The target is a LysR substrate-binding domain-containing protein from Bacillota, possibly just one domain of it. The site combines helices, strands and loops, with hydrophobic side chains lying among charged ones.

Target sequence: MFQRDKKTGLVLTEVGKEILLLARQMMSIESKIFQIANRENNLLGGTVKIGSFPAASTMILSRAIALFKKKYPFVSIELIEGTSNEVKKWVEDRVVDFGIGISPFNGYEFKLLIQDKMVGITTKKHTSSEIINLKTQQDNLVFCKSGQETAISQTLKDYKIYFDKSFIVQNAETVISMVQNHVGMGVISEFVLSSIPHNLKICEIDPLIEMEIGLIAHSFDELTPVATEFVNVIKNYQFE

The binder is a nanobody, starting from: EVQLVESGGGLVQAGGSLRLSCVASGITLSGNALAWYRQPPGNERDWVATIFSRYKIYADSVKGRFTVSRDNAKNTLYLQMNSLEPEDTATYYCWDQTNNIWGQGTLVTVSS

Structure prediction before any mutation:
Amino acid sequence: MFQRDKKTGLVLTEVGKEILLLARQMMSIESKIFQIANRENNLLGGTVKIGSFPAASTMILSRAIALFKKKYPFVSIELIEGTSNEVKKWVEDRVVDFGIGISPFNGYEFKLLIQDKMVGITTKKHTSSEIINLKTQQDNLVFCKSGQETAISQTLKDYKIYFDKSFIVQNAETVISMVQNHVGMGVISEFVLSSIPHNLKICEIDPLIEMEIGLIAHSFDELTPVATEFVNVIKNYQFE
Amino acid sequence: EVQLVESGGGLVQAGGSLRLSCVASGITLSGNALAWYRQPPGNERDWVATIFSRYKIYADSVKGRFTVSRDNAKNTLYLQMNSLEPEDTATYYCWDQTNNIWGQGTLVTVSS
């Protein structure tokens, strides 16, 4: 199940990864059986494990958790935060019941919640233009480290756009602070930006970089009763 | 200083309509996540609607009857409330979620 590796110590073999995935699936099925049995007594309990990225936690899950806990006070909620790529991996490995992530998620079930795009942020003194052309842009660019980097990277490769003057930071708040201090122009998700206070000018970018934010799972039909109820709370938010 | 001010509340009969306004001063609403909450008498403050960019999200209890909108030129958030029911009686608050700033509320009373 494990083998020694001079660089990393103990690592999981391919056989070990396969066994671990099956073991997690068995645990999920066991939890589902207990929850179905307990539903007869109106004592729905158990745990919902959710993978998310910080903006989705702020903008979507905080309200959903509040609504859910009023209805199901005995259910435990475990929230794990990371990048969209980390959330995808946690769903694939059955570490969480479901997640919120950024498309694409090939081979798994995806439920669209929000159509998102990348935008530029700048000070009013930095530019008067409402459109930032990434091909002709000469200033420093500031990006947030996240799963959104994959969508940006692919678009940049497709348009043959190369940046010698870029900063990749972990937090969106750092992007905002660096832009406010004239380090450069920020390129950030519109959805993420809406979750953080700022006074910066928001500009469109060219080329347009779009992405989808949604629920991801192995199969929504295979979720435990409590995880299904949580997903239903989110889906009943009826995004227009 | 930064301020959100609600108006447009009042007494209305069941089945009637009201439009609430929330005017911001000292802050620009454009690009922010904005919401309406309501607090029924003797109860907790409940979420009603959120607007973010072009996306509008509603609580189930108000979907199809209420419409959230904003006018960036007027720096104003709106809540159009149609087909009002006695259960809609509450103090309505606007919230700039991005900046975590609340208004002081406007009372809506729906009579049977």

Numbering is sequential along each chain, not by an antibody scheme. Every structure and outcome here is a computed view of the interface rather than a lab measurement. Each trial modifies the parent, meaning the best design so far.

## Trial 1: A33K

If A33K is introduced, binding is predicted to weaken sharply. The binder's A33, in CDR1, rests against target M59, and the variant has no reliable pose. A long, charged lysine probably fits poorly against that hydrophobic side chain, so alanine stays.

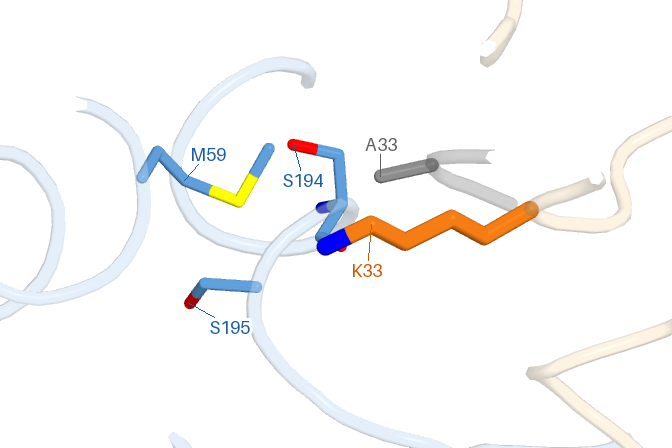
A33K near target M59, S194 and S195, with the old side chain gray, the new one orange and target residues blue. Each close-up shows one of several predicted models, with close polar atoms joined by dashes; the text follows the consensus of the predictions, so the two can differ.

## Trial 2: Y55F and I57M

Once Y55F and I57M are introduced, the nanobody becomes a weaker predicted binder. In the parent's CDR2, Y55 lies against target I114 and Q115 and hydrogen-bonds to the Q115 backbone, while I57 meets target Y237 and F239. The variant cannot be placed with confidence, and neither substitution can be blamed alone.

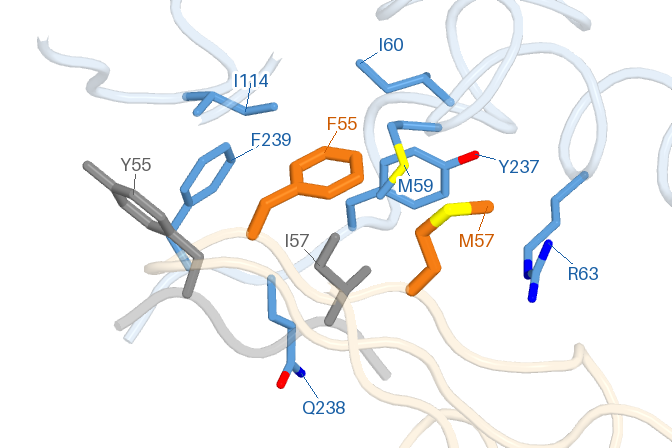
Y55F and I57M near target I114, Y237 and F239.

## Trial 3: Y55L and N99I

One would expect the Y55L, N99I variant to bind far more weakly than the parent. Leucine lacks the ring and hydroxyl that meet target I114 and Q115, while N99, in CDR3, only grazes target P197. That makes position 55 the likelier cause, though no dependable pose shows it.

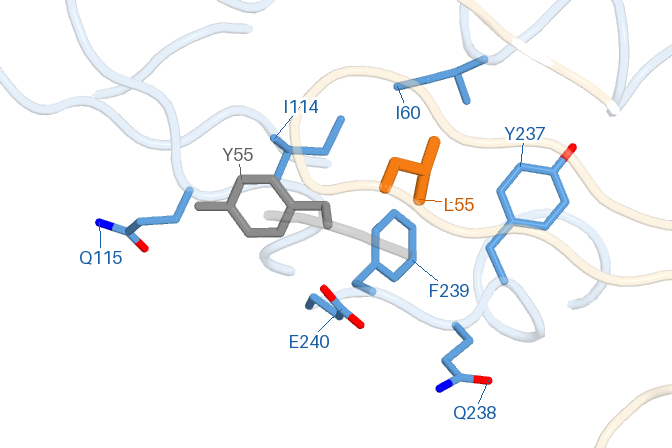
Y55L near target I114, Q115 and F239.

## Trial 4: S53D and I57V

It seems that S53D with I57V is strongly unfavorable to predicted binding. The binder's S53, in CDR2, touches target E190, which might repel an aspartate, and valine offers less surface to target Y237 and F239. Either could matter, and the variant's placement is uncertain.

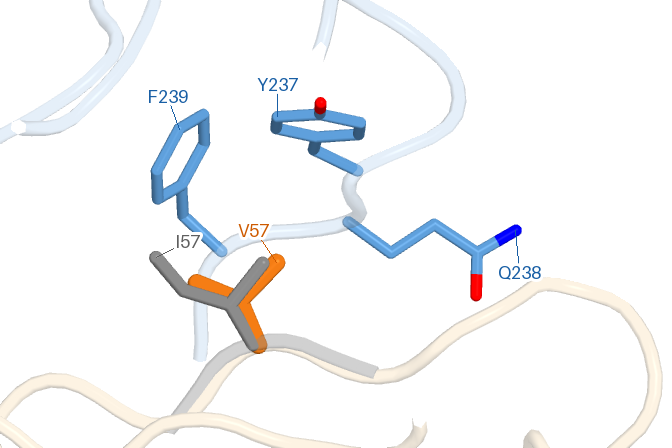
I57V laid onto the parent's pose, beside target Y237, Q238 and F239.

## Trial 5: A33P and Y55V

If A33P and Y55V go in together, modelled binding weakens greatly. No convincing pose emerges. Proline may distort CDR1 beside target M59, and valine may be too short to replace tyrosine against target I114 and Q115.

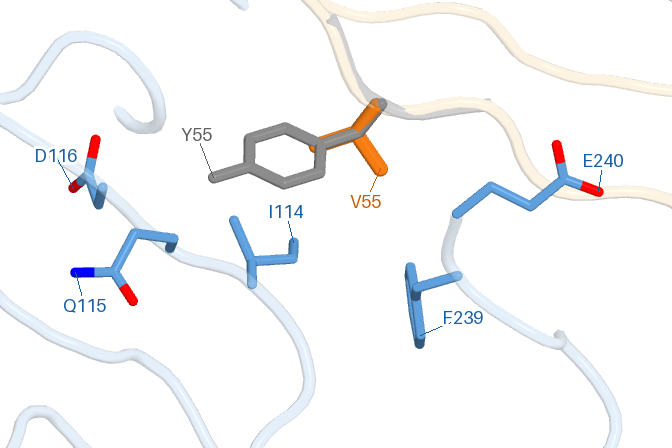
Y55V laid onto the parent's pose, near target I114, Q115 and D116.

## Trial 6: Y55Q and Y58S

Once it carries Y55Q and Y58S, the nanobody is predicted to be a much weaker binder. CDR2 loses the ring against target I114 and another that merely brushes target N236. Lost packing is a plausible cause, but the new contacts cannot be established.

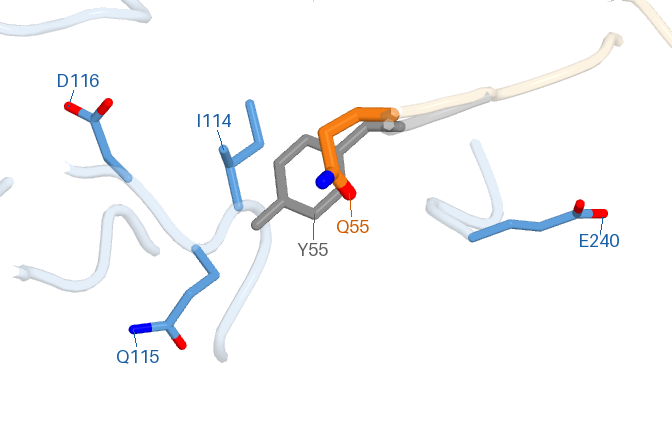
Y55Q laid onto the parent's pose, near target I114, Q115 and E240.

## Trial 7: Y58M

One would expect the Y58M variant to bind about as tightly as the parent. Tyrosine's faint contact with target N236 gives way to no consistent contact, suggesting that this side chain contributes little here. Elsewhere, binder Y37 gains a hydrogen bond to target R63 and binder K56 leans on target E240, without net benefit. The starting design remains the parent.

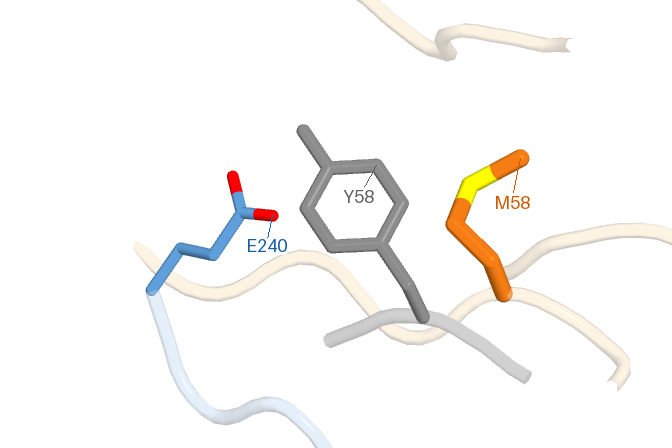
Y58M near target E240.

## Trial 8: I57W and N99F

The pairing of I57W and N99F seems unfavorable to computed binding. Tryptophan may be too bulky for isoleucine's place against target Y237 and F239, while phenylalanine adds bulk near target P197. The pose is unresolved, and the effects cannot be separated.

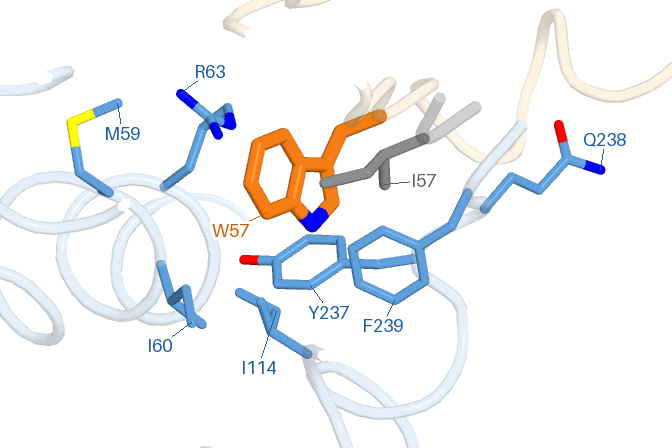
I57W near target M59, Y237 and F239.

## Trial 9: T50A and T98S

If T50A and T98S are introduced, binding is predicted to improve greatly. Position 50, in CDR2, only skims target R63 before and after. In CDR3, S98 keeps threonine's contact with target P197 but loses the I196 contact and the hydrogen bond to the S194 backbone.

The gains appear elsewhere. Binder Y55 leaves target Q115, meets F191 and hydrogen-bonds to E190, while binder Y58 forms a backbone-to-backbone hydrogen bond with target Q238. Smaller side chains may let CDR2 settle more snugly, though neither substitution can take sole credit. Both are carried forward.

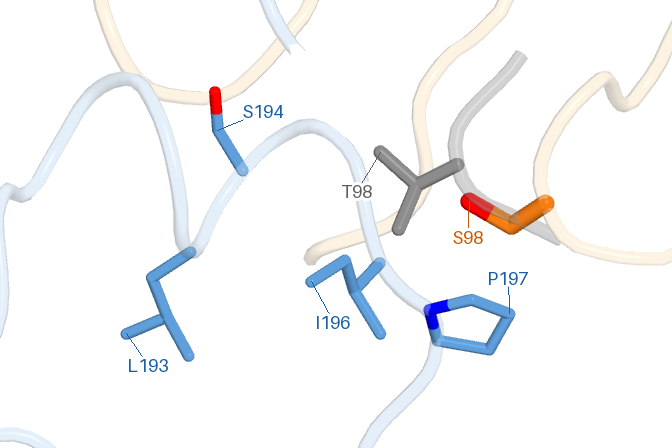
T98S near target S194, I196 and P197.

## Trial 10: Y55L

Once Y55L is introduced alone, the new parent becomes a far weaker binder in the prediction. Its tyrosine sits against target I114 and F191 and hydrogen-bonds to E190, whereas leucine yields no trustworthy pose. Hydrophobicity alone is apparently insufficient here.

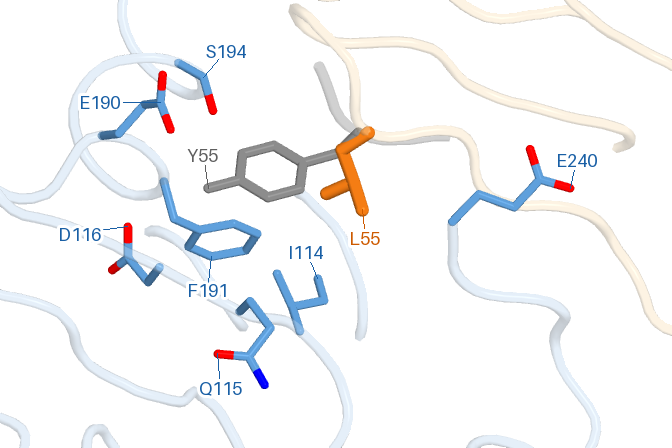
Y55L laid onto the parent's pose, near target I114, E190 and F191.

## Trial 11: Y55F

One would expect the Y55F variant to bind more tightly than the parent. Phenylalanine gives up the hydrogen bond to target E190 but keeps I114 and F191, and now also fits against E190 and S194. Taken with the leucine result, this suggests that the flat aromatic ring matters and the hydroxyl is dispensable. It also casts suspicion on I57M in trial 2, although that parent differs. F55 is kept.

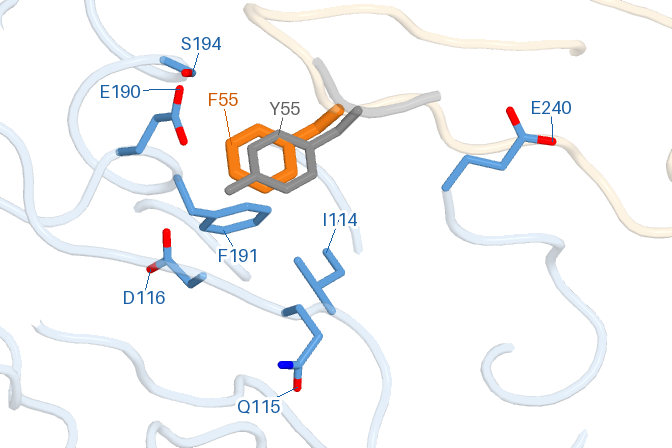
Y55F among target I114, E190, F191 and S194.

## Trial 12: I57K

Placed in the parent, I57K seems highly unfavorable to modelled binding. The nanobody adopts a different pose, with lysine away from target Y237 and F239, touching T58, M59 and S195 and hydrogen-bonding to the S195 backbone. The aromatic patch presumably accommodates a charge poorly, and the new contacts do not compensate.

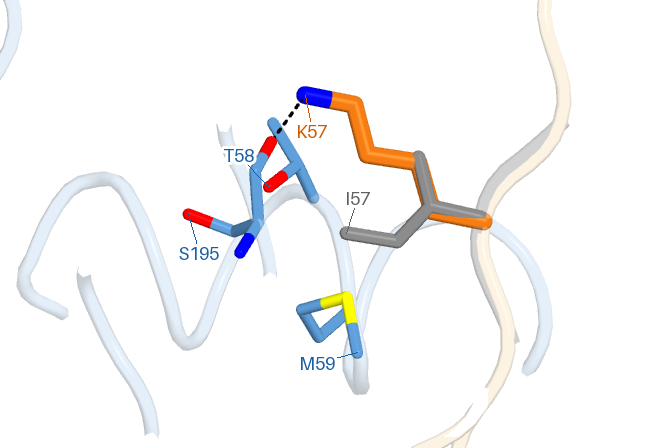
I57K with the parent laid onto the new pose, near target T58, M59 and S195.

## Trial 13: F55L and S98Y

If F55L and S98Y are introduced, predicted binding falls steeply. Leucine removes the ring nestled among target I114, E190, F191 and S194, and tyrosine may crowd target P197. No clear pose results. Trial 10 suggests that losing the ring could suffice, leaving the effect of S98Y unknown.

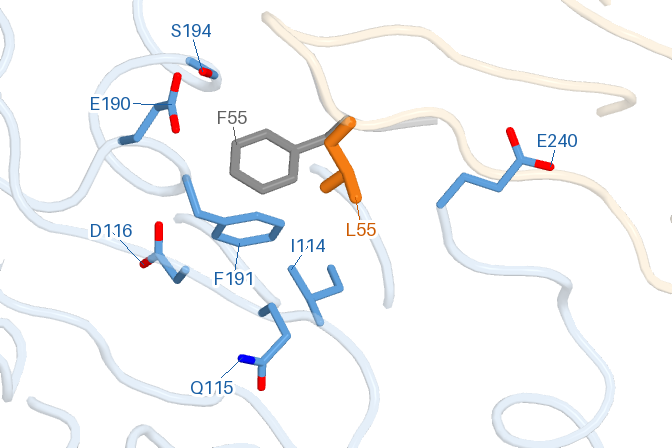
F55L laid onto the parent's pose, near target I114, F191 and S194.

## Trial 14: R54H and K56N

Once R54H and K56N enter CDR2, the nanobody is expected to be a much weaker binder. Its R54 forms a salt bridge with target E190 and hydrogen-bonds to the Q115 backbone, which a shorter, mostly neutral histidine would struggle to reproduce. Binder K56 bonds to target E240 backbone to backbone, as asparagine could too. R54H is thus the stronger suspect, but it is not isolated and the variant has no settled pose.

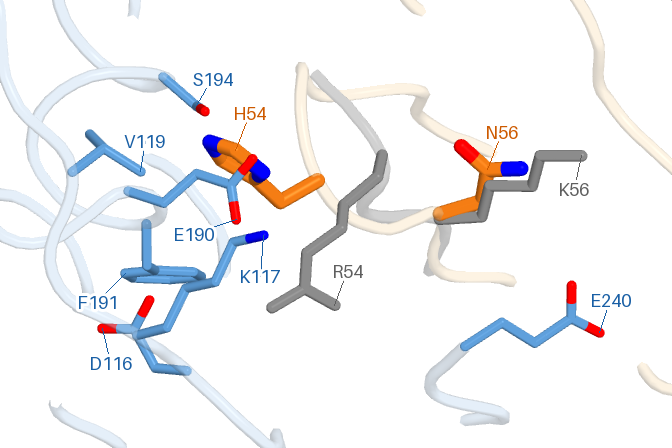
R54H and K56N laid onto the parent's pose, near target D116, E190 and E240.

## Trial 15: I57V

One would expect the I57V variant to bind far more weakly than the parent. Valine still touches target Y237 and F239, but binder F55 loses contact with target S194. Removing a single methyl group may shift how CDR2 sits, though the contacts do not fully explain so large a loss.

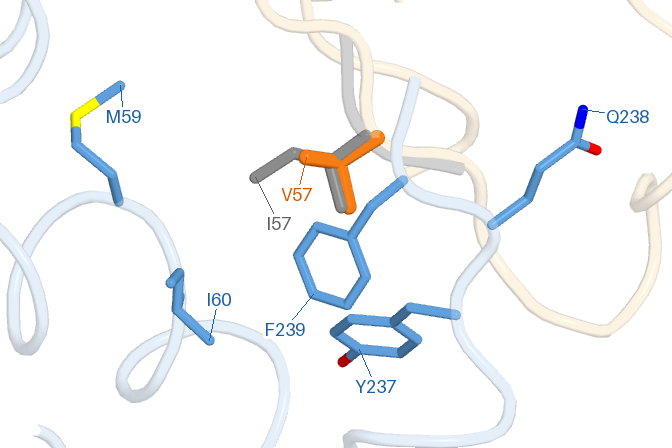
I57V near target I60, Y237 and F239.

## Trial 16: S53G

It seems that S53G is favorable to predicted binding. In this parent, serine only lightly touches target E190 and S194, and glycine retains just the S194 contact. The backbone of binder R45, in the framework, gains a hydrogen bond to target K70. Glycine may ease the CDR2 turn, but the local contacts offer no clear explanation. The substitution is kept.

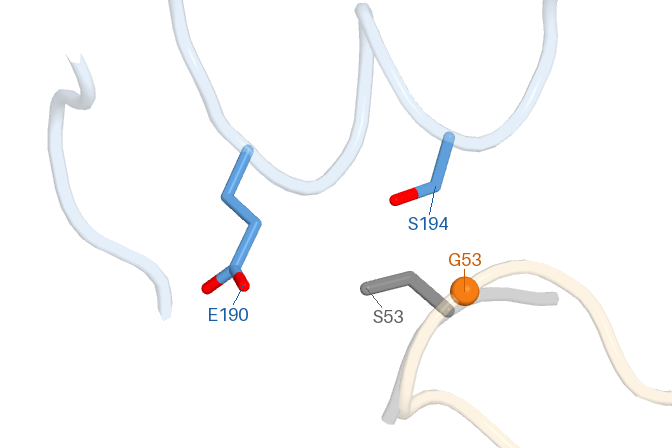
S53G near target E190 and S194.

## The resulting design

The best design carries T50A, S53G, Y55F and T98S, and is predicted to bind far better than the start, with a confidently modelled interface.

Final sequence: EVQLVESGGGLVQAGGSLRLSCVASGITLSGNALAWYRQPPGNERDWVAAIFGRFKIYADSVKGRFTVSRDNAKNTLYLQMNSLEPEDTATYYCWDQSNNIWGQGTLVTVSS

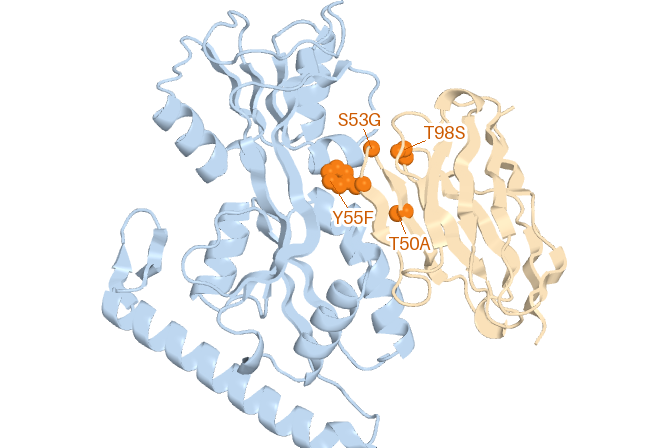
The final complex, with the target pale blue, the binder pale orange and side chains that differ from the start as orange spheres.

The predictions favor an interface centred on CDR2: phenylalanine at 55 against target I114 and F191, isoleucine at 57 against target Y237 and F239, and probably arginine at 54 to pair with target E190. Binder positions 56 and 58 add backbone hydrogen bonds to the target strand at E240 and Q238. Other contacts are present but untested by substitution: binder E44 and D46 pair with target K70, W47 and Q97 meet target R63, and F52 covers target M59 and F191.

Around this core, the predictions favor small residues: alanine at 33, glycine at 53, and alanine at 50 together with serine at 98. They argue against lysine at 33 or 57, replacing the ring at 55 with an aliphatic side chain, and shortening I57 even to valine.